# Antibody Fv variants against a Thermococcus DUF1450 domain-containing protein

The target, a DUF1450 domain-containing protein from Thermococcus: MEAKVCKFCAGERLDEVVNVLREAGYEVSVEGCIGLCAKYDCGRINVIAGEAEISASGMEELITHLKAMGVGR

The starting Fv, numbered sequentially along each chain: VH: QVQLVQSGAEVKKPGASVKVSCKASGYTFANGFMHWVRQAPGQGLEWMGWILPKYGFTNYAQKVQGRVTMTADTSTSTAYMDLRSLRSDDTAVYYCARFRYSSDDHVWGQGTTVTVSS VL: DIVMTQTPLSLSVTPGQPASISCKSSQSLLDSYGINLLYWYLQKPGQPPQLLIYEASNLASGVPDRFSGSGSGTDFTLKISRVEAEDVGIYYCMQRLSLPNTFGQGTKVEIK

All structures and binding outcomes here were computed predictions, not measurements.

## Design 1: VL position 33

The first substitution was Y to F at VL position 33, in CDR-L1, where tyrosine hydrogen-bonded to the backbone of target V30. The design ranked about level with the start, which remained the running best. Phenylalanine lay against target V28 and V30, so nonpolar contact may have offset the lost bond.

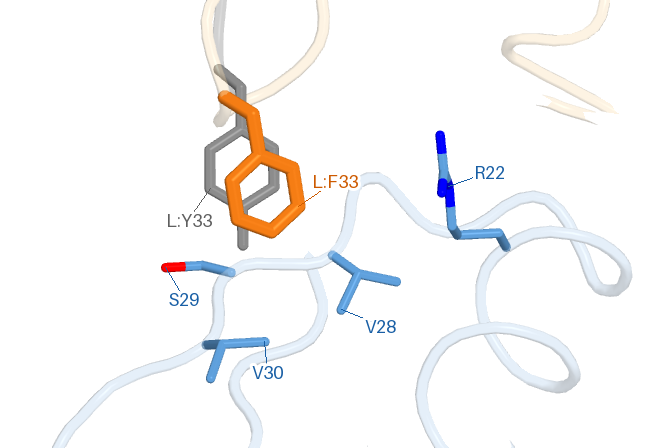
Y to F at VL position 33, with the old side chain gray, the new one orange, and target R22, V28, S29 and V30 blue. The close-ups each come from a single predicted structure, whose polar contacts are dashed; the text follows the consensus of the predictions, so the two can differ.

## Design 2: VL positions 32 and 98

This design combined S to N at VL position 32 with S to G at VL position 98. S32 hydrogen-bonded to the backbone of target V28, while S98 had no lasting target contact. The pair was predicted to bind more tightly and became the running best.

N32 rested against target E27 and hydrogen-bonded to its backbone and to target S29, while G98 made no regular contact. The longer amide may suit this strand, though the pair alone could not assign credit.

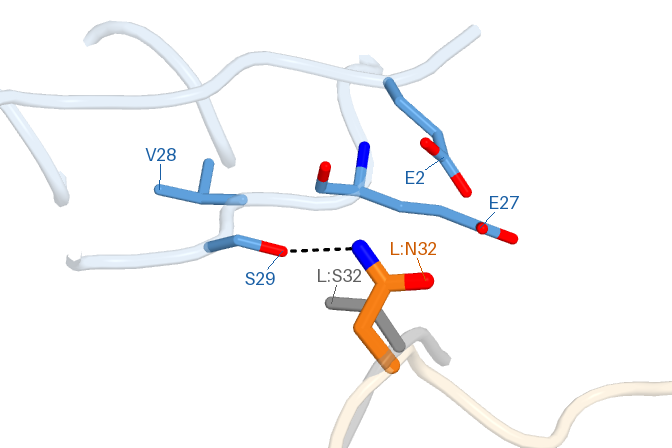
S to N at VL position 32, beside target E2, E27, V28 and S29.

## Design 3: VH position 101

Next came Y to F at VH position 101, in CDR-H3. Tyrosine lay against target R22 and E23 and hydrogen-bonded to the R22 backbone. The variant ranked higher and was carried forward. Phenylalanine kept the packing without the bond, suggesting that the hydroxyl had not repaid the cost of shedding water.

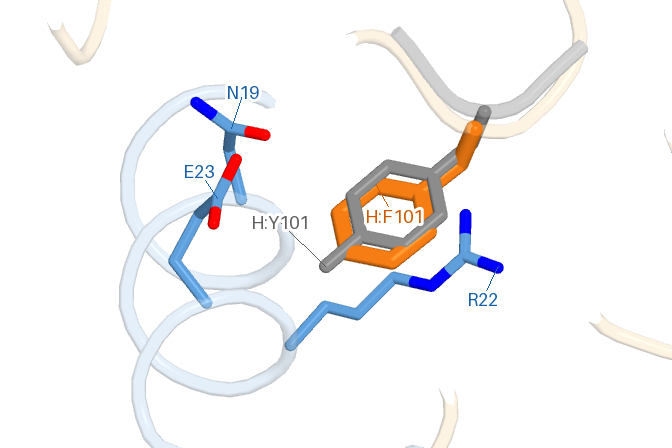
Y to F at VH position 101, beside target N19, R22 and E23.

## Design 4: VH position 101 and VL position 32

F to Y at VH position 101 accompanied N to S at VL position 32. F101 touched target R22 and E23, and N32 bonded to target E27 and S29. A far weaker binder was expected, so the running best stood. Both residues resumed their starting contacts. Only VL G98 still differed from the start, so it apparently could not sustain the gains alone.

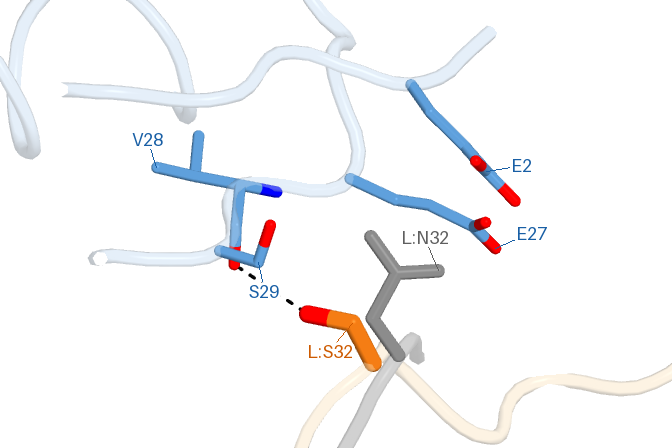
N to S at VL position 32, near target E2, E27, V28 and S29.

## Design 5: VL position 33

Y to F at VL position 33 was repeated on the newer running best, where tyrosine touched target S29 and bonded to the V30 backbone. Predicted binding hardly changed, and tyrosine stayed. Phenylalanine contacted target V18, V28 and V30, again suggesting an even trade of hydrogen bonding for hydrophobic packing.

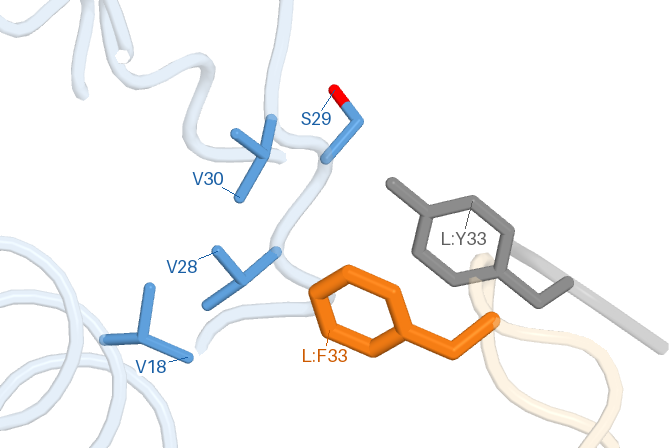
Y to F at VL position 33, near target V18, V28, S29 and V30.

## Design 6: VH positions 33 and 57

VH received F to N at position 33 and F to Q at position 57. F33 sat against target N19, V20 and E23, and F57 against target I63, K67 and V71. The design ranked far lower and was dropped. It could not be placed reliably on the target, perhaps because polar amides replaced rings covering a largely helical surface.

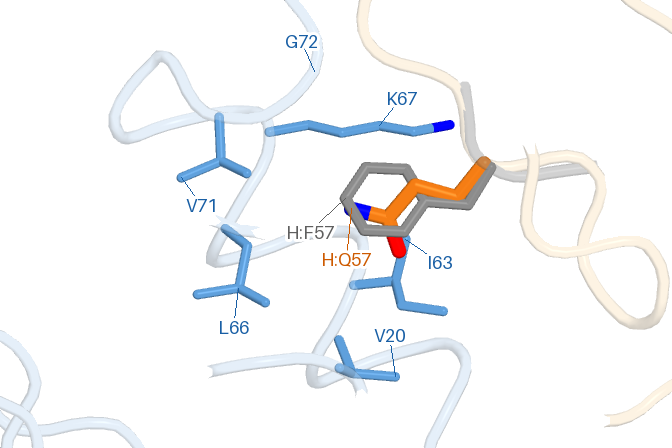
F to Q at VH position 57, overlaid on the earlier pose with target V20, I63, L66, K67, V71 and G72.

## Design 7: VH position 33

F to L at VH position 33 changed only the CDR-H1 ring facing target N19, V20 and E23. This variant was predicted to bind far more weakly and was not kept. No dependable binding arrangement emerged. Since leucine is also hydrophobic, the ring's size or flatness probably mattered.

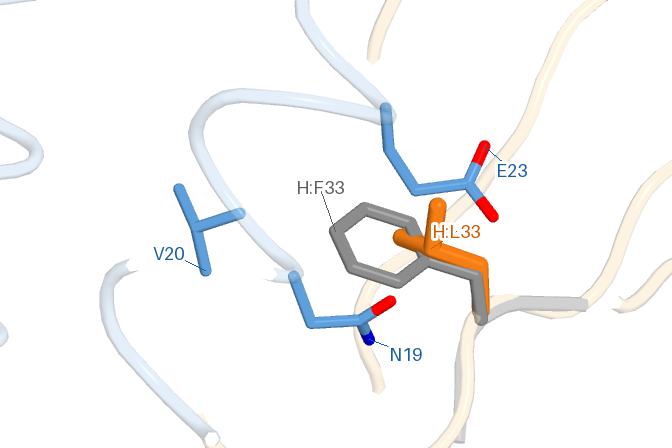
F to L at VH position 33, overlaid on the earlier pose with target N19, V20 and E23.

## Design 8: VH position 35

H to K at VH position 35 replaced a histidine hydrogen-bonded to target E23. The result ranked lower, so histidine stayed. Lysine formed a salt bridge with E23, but VH W50 lost its packing and backbone bond to that residue. The long, flexible side chain may have disturbed its neighbors more than the charge pair helped.

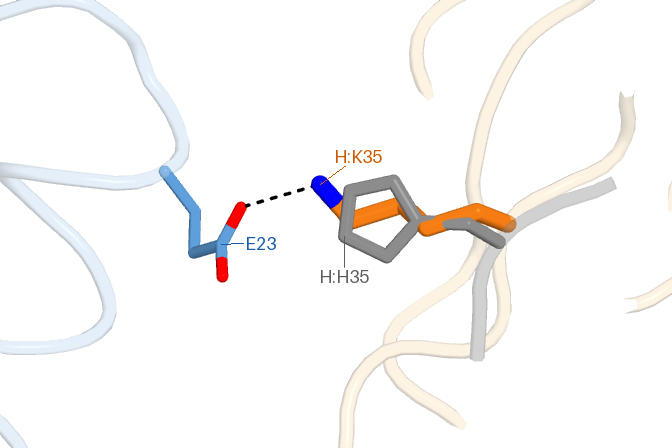
H to K at VH position 35, beside target E23.

## Design 9: VL positions 32 and 99

VL took N to Y at position 32 and L to Y at position 99. N32 bonded to target E27 and S29, while L99 touched target A24. Predicted binding was much weaker, and neither substitution was kept. The placement was uncertain, so crowding by the larger rings was only a possible explanation.

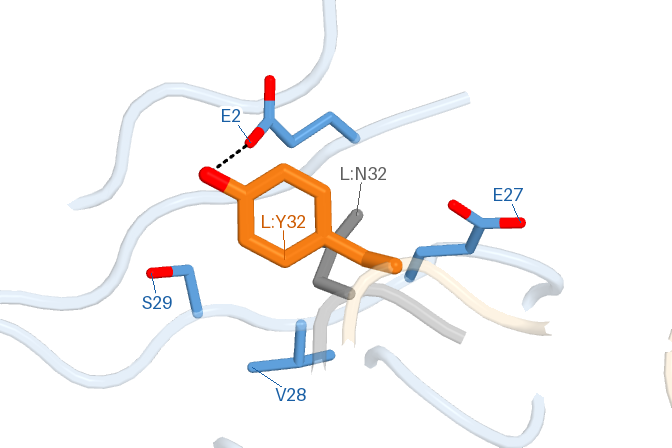
N to Y at VL position 32, with target E2, E27, V28 and S29.

## Design 10: VL positions 32 and 33

N to S at VL position 32 was paired with Y to F at VL position 33. The old residues hydrogen-bonded along the target strand at E27, S29 and V30. This design was expected to be a weaker binder and was set aside.

Serine bonded to the backbone of target V28, and phenylalanine touched V28 and V30. Because phenylalanine alone had been neutral, losing asparagine's hold on the strand was the likely cause.

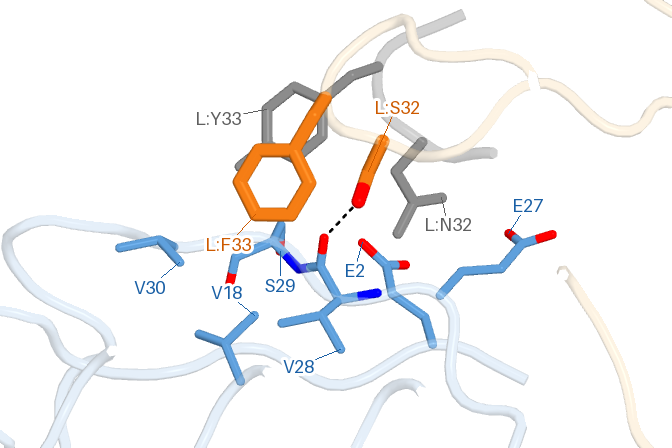
N to S at VL position 32 and Y to F at VL position 33, with target E2, V18 and E27 through V30.

## Design 11: VH position 35 and VL position 96

H to G at VH position 35 came with R to K at VL position 96. Both old residues held target E23, histidine by a hydrogen bond and arginine by a salt bridge. The pair ranked far below the running best and was discarded. No trustworthy complex was obtained. Glycine lacks a side chain and lysine lacks arginine's forked tip, so either could have loosened the grip on E23.

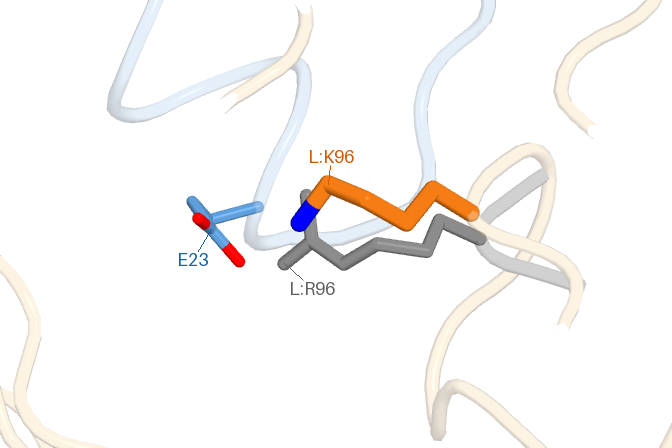
R to K at VL position 96, overlaid on the earlier pose with target E23.

## Design 12: VH position 55 and VL position 37

The substitutions were Y to I at VH position 55 and L to M at VL position 37. Y55 hydrogen-bonded to target E16 and lay against E16, M59, E60 and I63, whereas L37 only grazed target R22. The design was predicted to bind far more weakly and was dropped.

Isoleucine reached only target E60 and I63, while methionine still brushed R22. Losing tyrosine's reach and hydroxyl seemed the likelier cause, though neither substitution was tested alone.

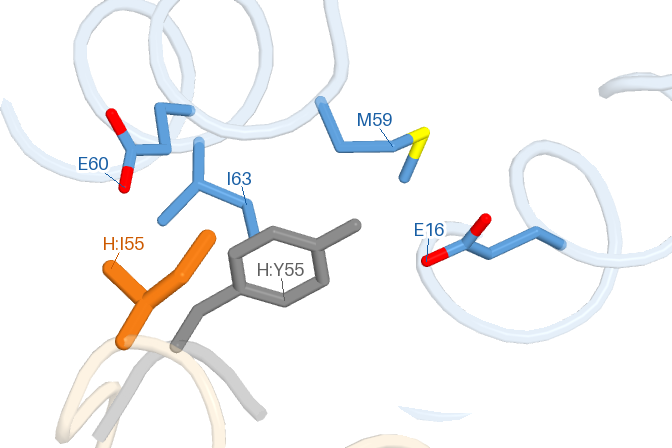
Y to I at VH position 55, beside target E16, M59, E60 and I63.

## Design 13: VH position 101

F to W at VH position 101 enlarged the ring lying against target R22 and E23. It ranked lower, and phenylalanine stayed. Tryptophan kept that packing and added a hydrogen bond to target N19, so the contacts did not explain the decline. As with tyrosine, a larger, more polar ring may have fitted less well.

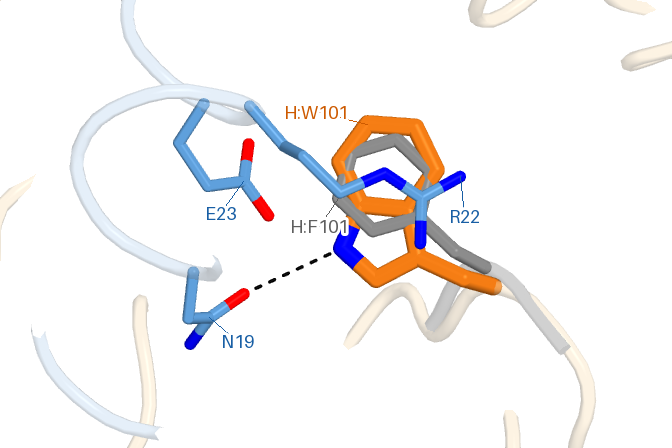
F to W at VH position 101, beside target N19, R22 and E23.

## Design 14: VL positions 32 and 37

Here VL carried N to Y at position 32 and L to W at position 37. N32 bonded to target E27 and S29, and L37 scarcely reached target R22. Expected to be a much weaker binder, the design was not kept. Its position on the target was unresolved. Added bulk at either site could have been responsible, although Y32 was shared with design 9.

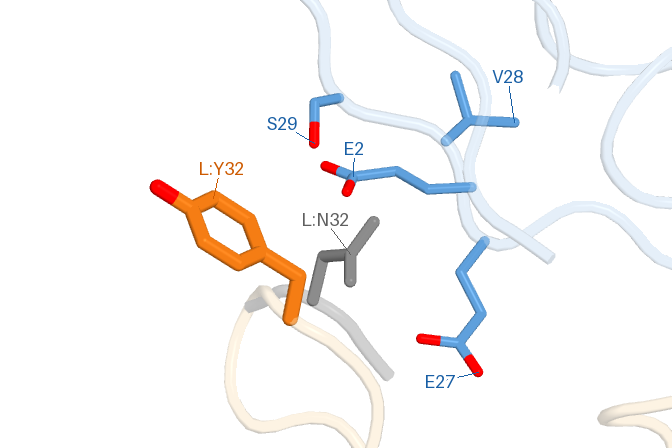
N to Y at VL position 32, overlaid on the earlier pose with target E2, E27, V28 and S29.

## Design 15: VH position 56

G to D at VH position 56 replaced a CDR-H2 glycine with no persistent target contact. The design was predicted to bind more tightly and became the running best.

Aspartate only brushed target K67 and R73. Nearby, VH F57 gained contact with target L66 and G72, and VH T58 formed a backbone-to-backbone hydrogen bond with R73. Charge attraction or a shifted loop may have outweighed losses elsewhere, including the salt bridge from VH K54 to target E16.

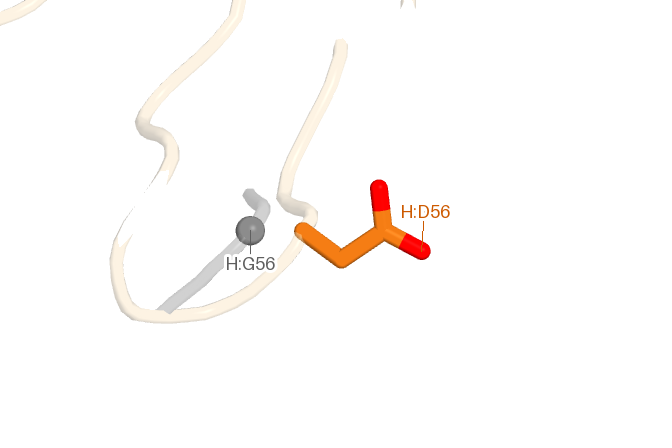
G to D at VH position 56, with no target residue close enough to draw.

## What the predictions favor

Design 15 was the overall best and ranked far higher than the start, carrying VH D56 and F101 with VL N32 and G98.

Its sequence: VH: QVQLVQSGAEVKKPGASVKVSCKASGYTFANGFMHWVRQAPGQGLEWMGWILPKYDFTNYAQKVQGRVTMTADTSTSTAYMDLRSLRSDDTAVYYCARFRFSSDDHVWGQGTTVTVSS VL: DIVMTQTPLSLSVTPGQPASISCKSSQSLLDNYGINLLYWYLQKPGQPPQLLIYEASNLASGVPDRFSGSGSGTDFTLKISRVEAEDVGIYYCMQRLGLPNTFGQGTKVEIK

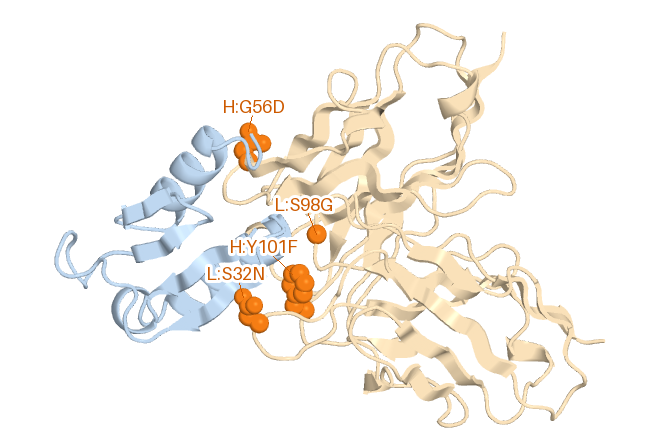
The final complex, with the target pale blue, the binder pale orange and side chains that differ from the start as orange spheres.

The predictions favored surrounding target E23 with VH H35, VH W50 and VL R96, and covering its helix with phenylalanines at VH positions 33 and 101. Around target I63, the best design kept aromatic VH Y55 and F57, though neither was varied alone, and benefited from an acidic residue between them. Along the target strand from E27 to V30, the preference was for asparagine at VL position 32, with either tyrosine or phenylalanine beside it.

The predictions argued against leucine at VH position 33, lysine at VH position 35, larger rings at VH position 101 and, from paired substitutions only, new bulky aromatics in the VL loops. An added hydrogen bond or salt bridge was not enough to ensure tighter predicted binding.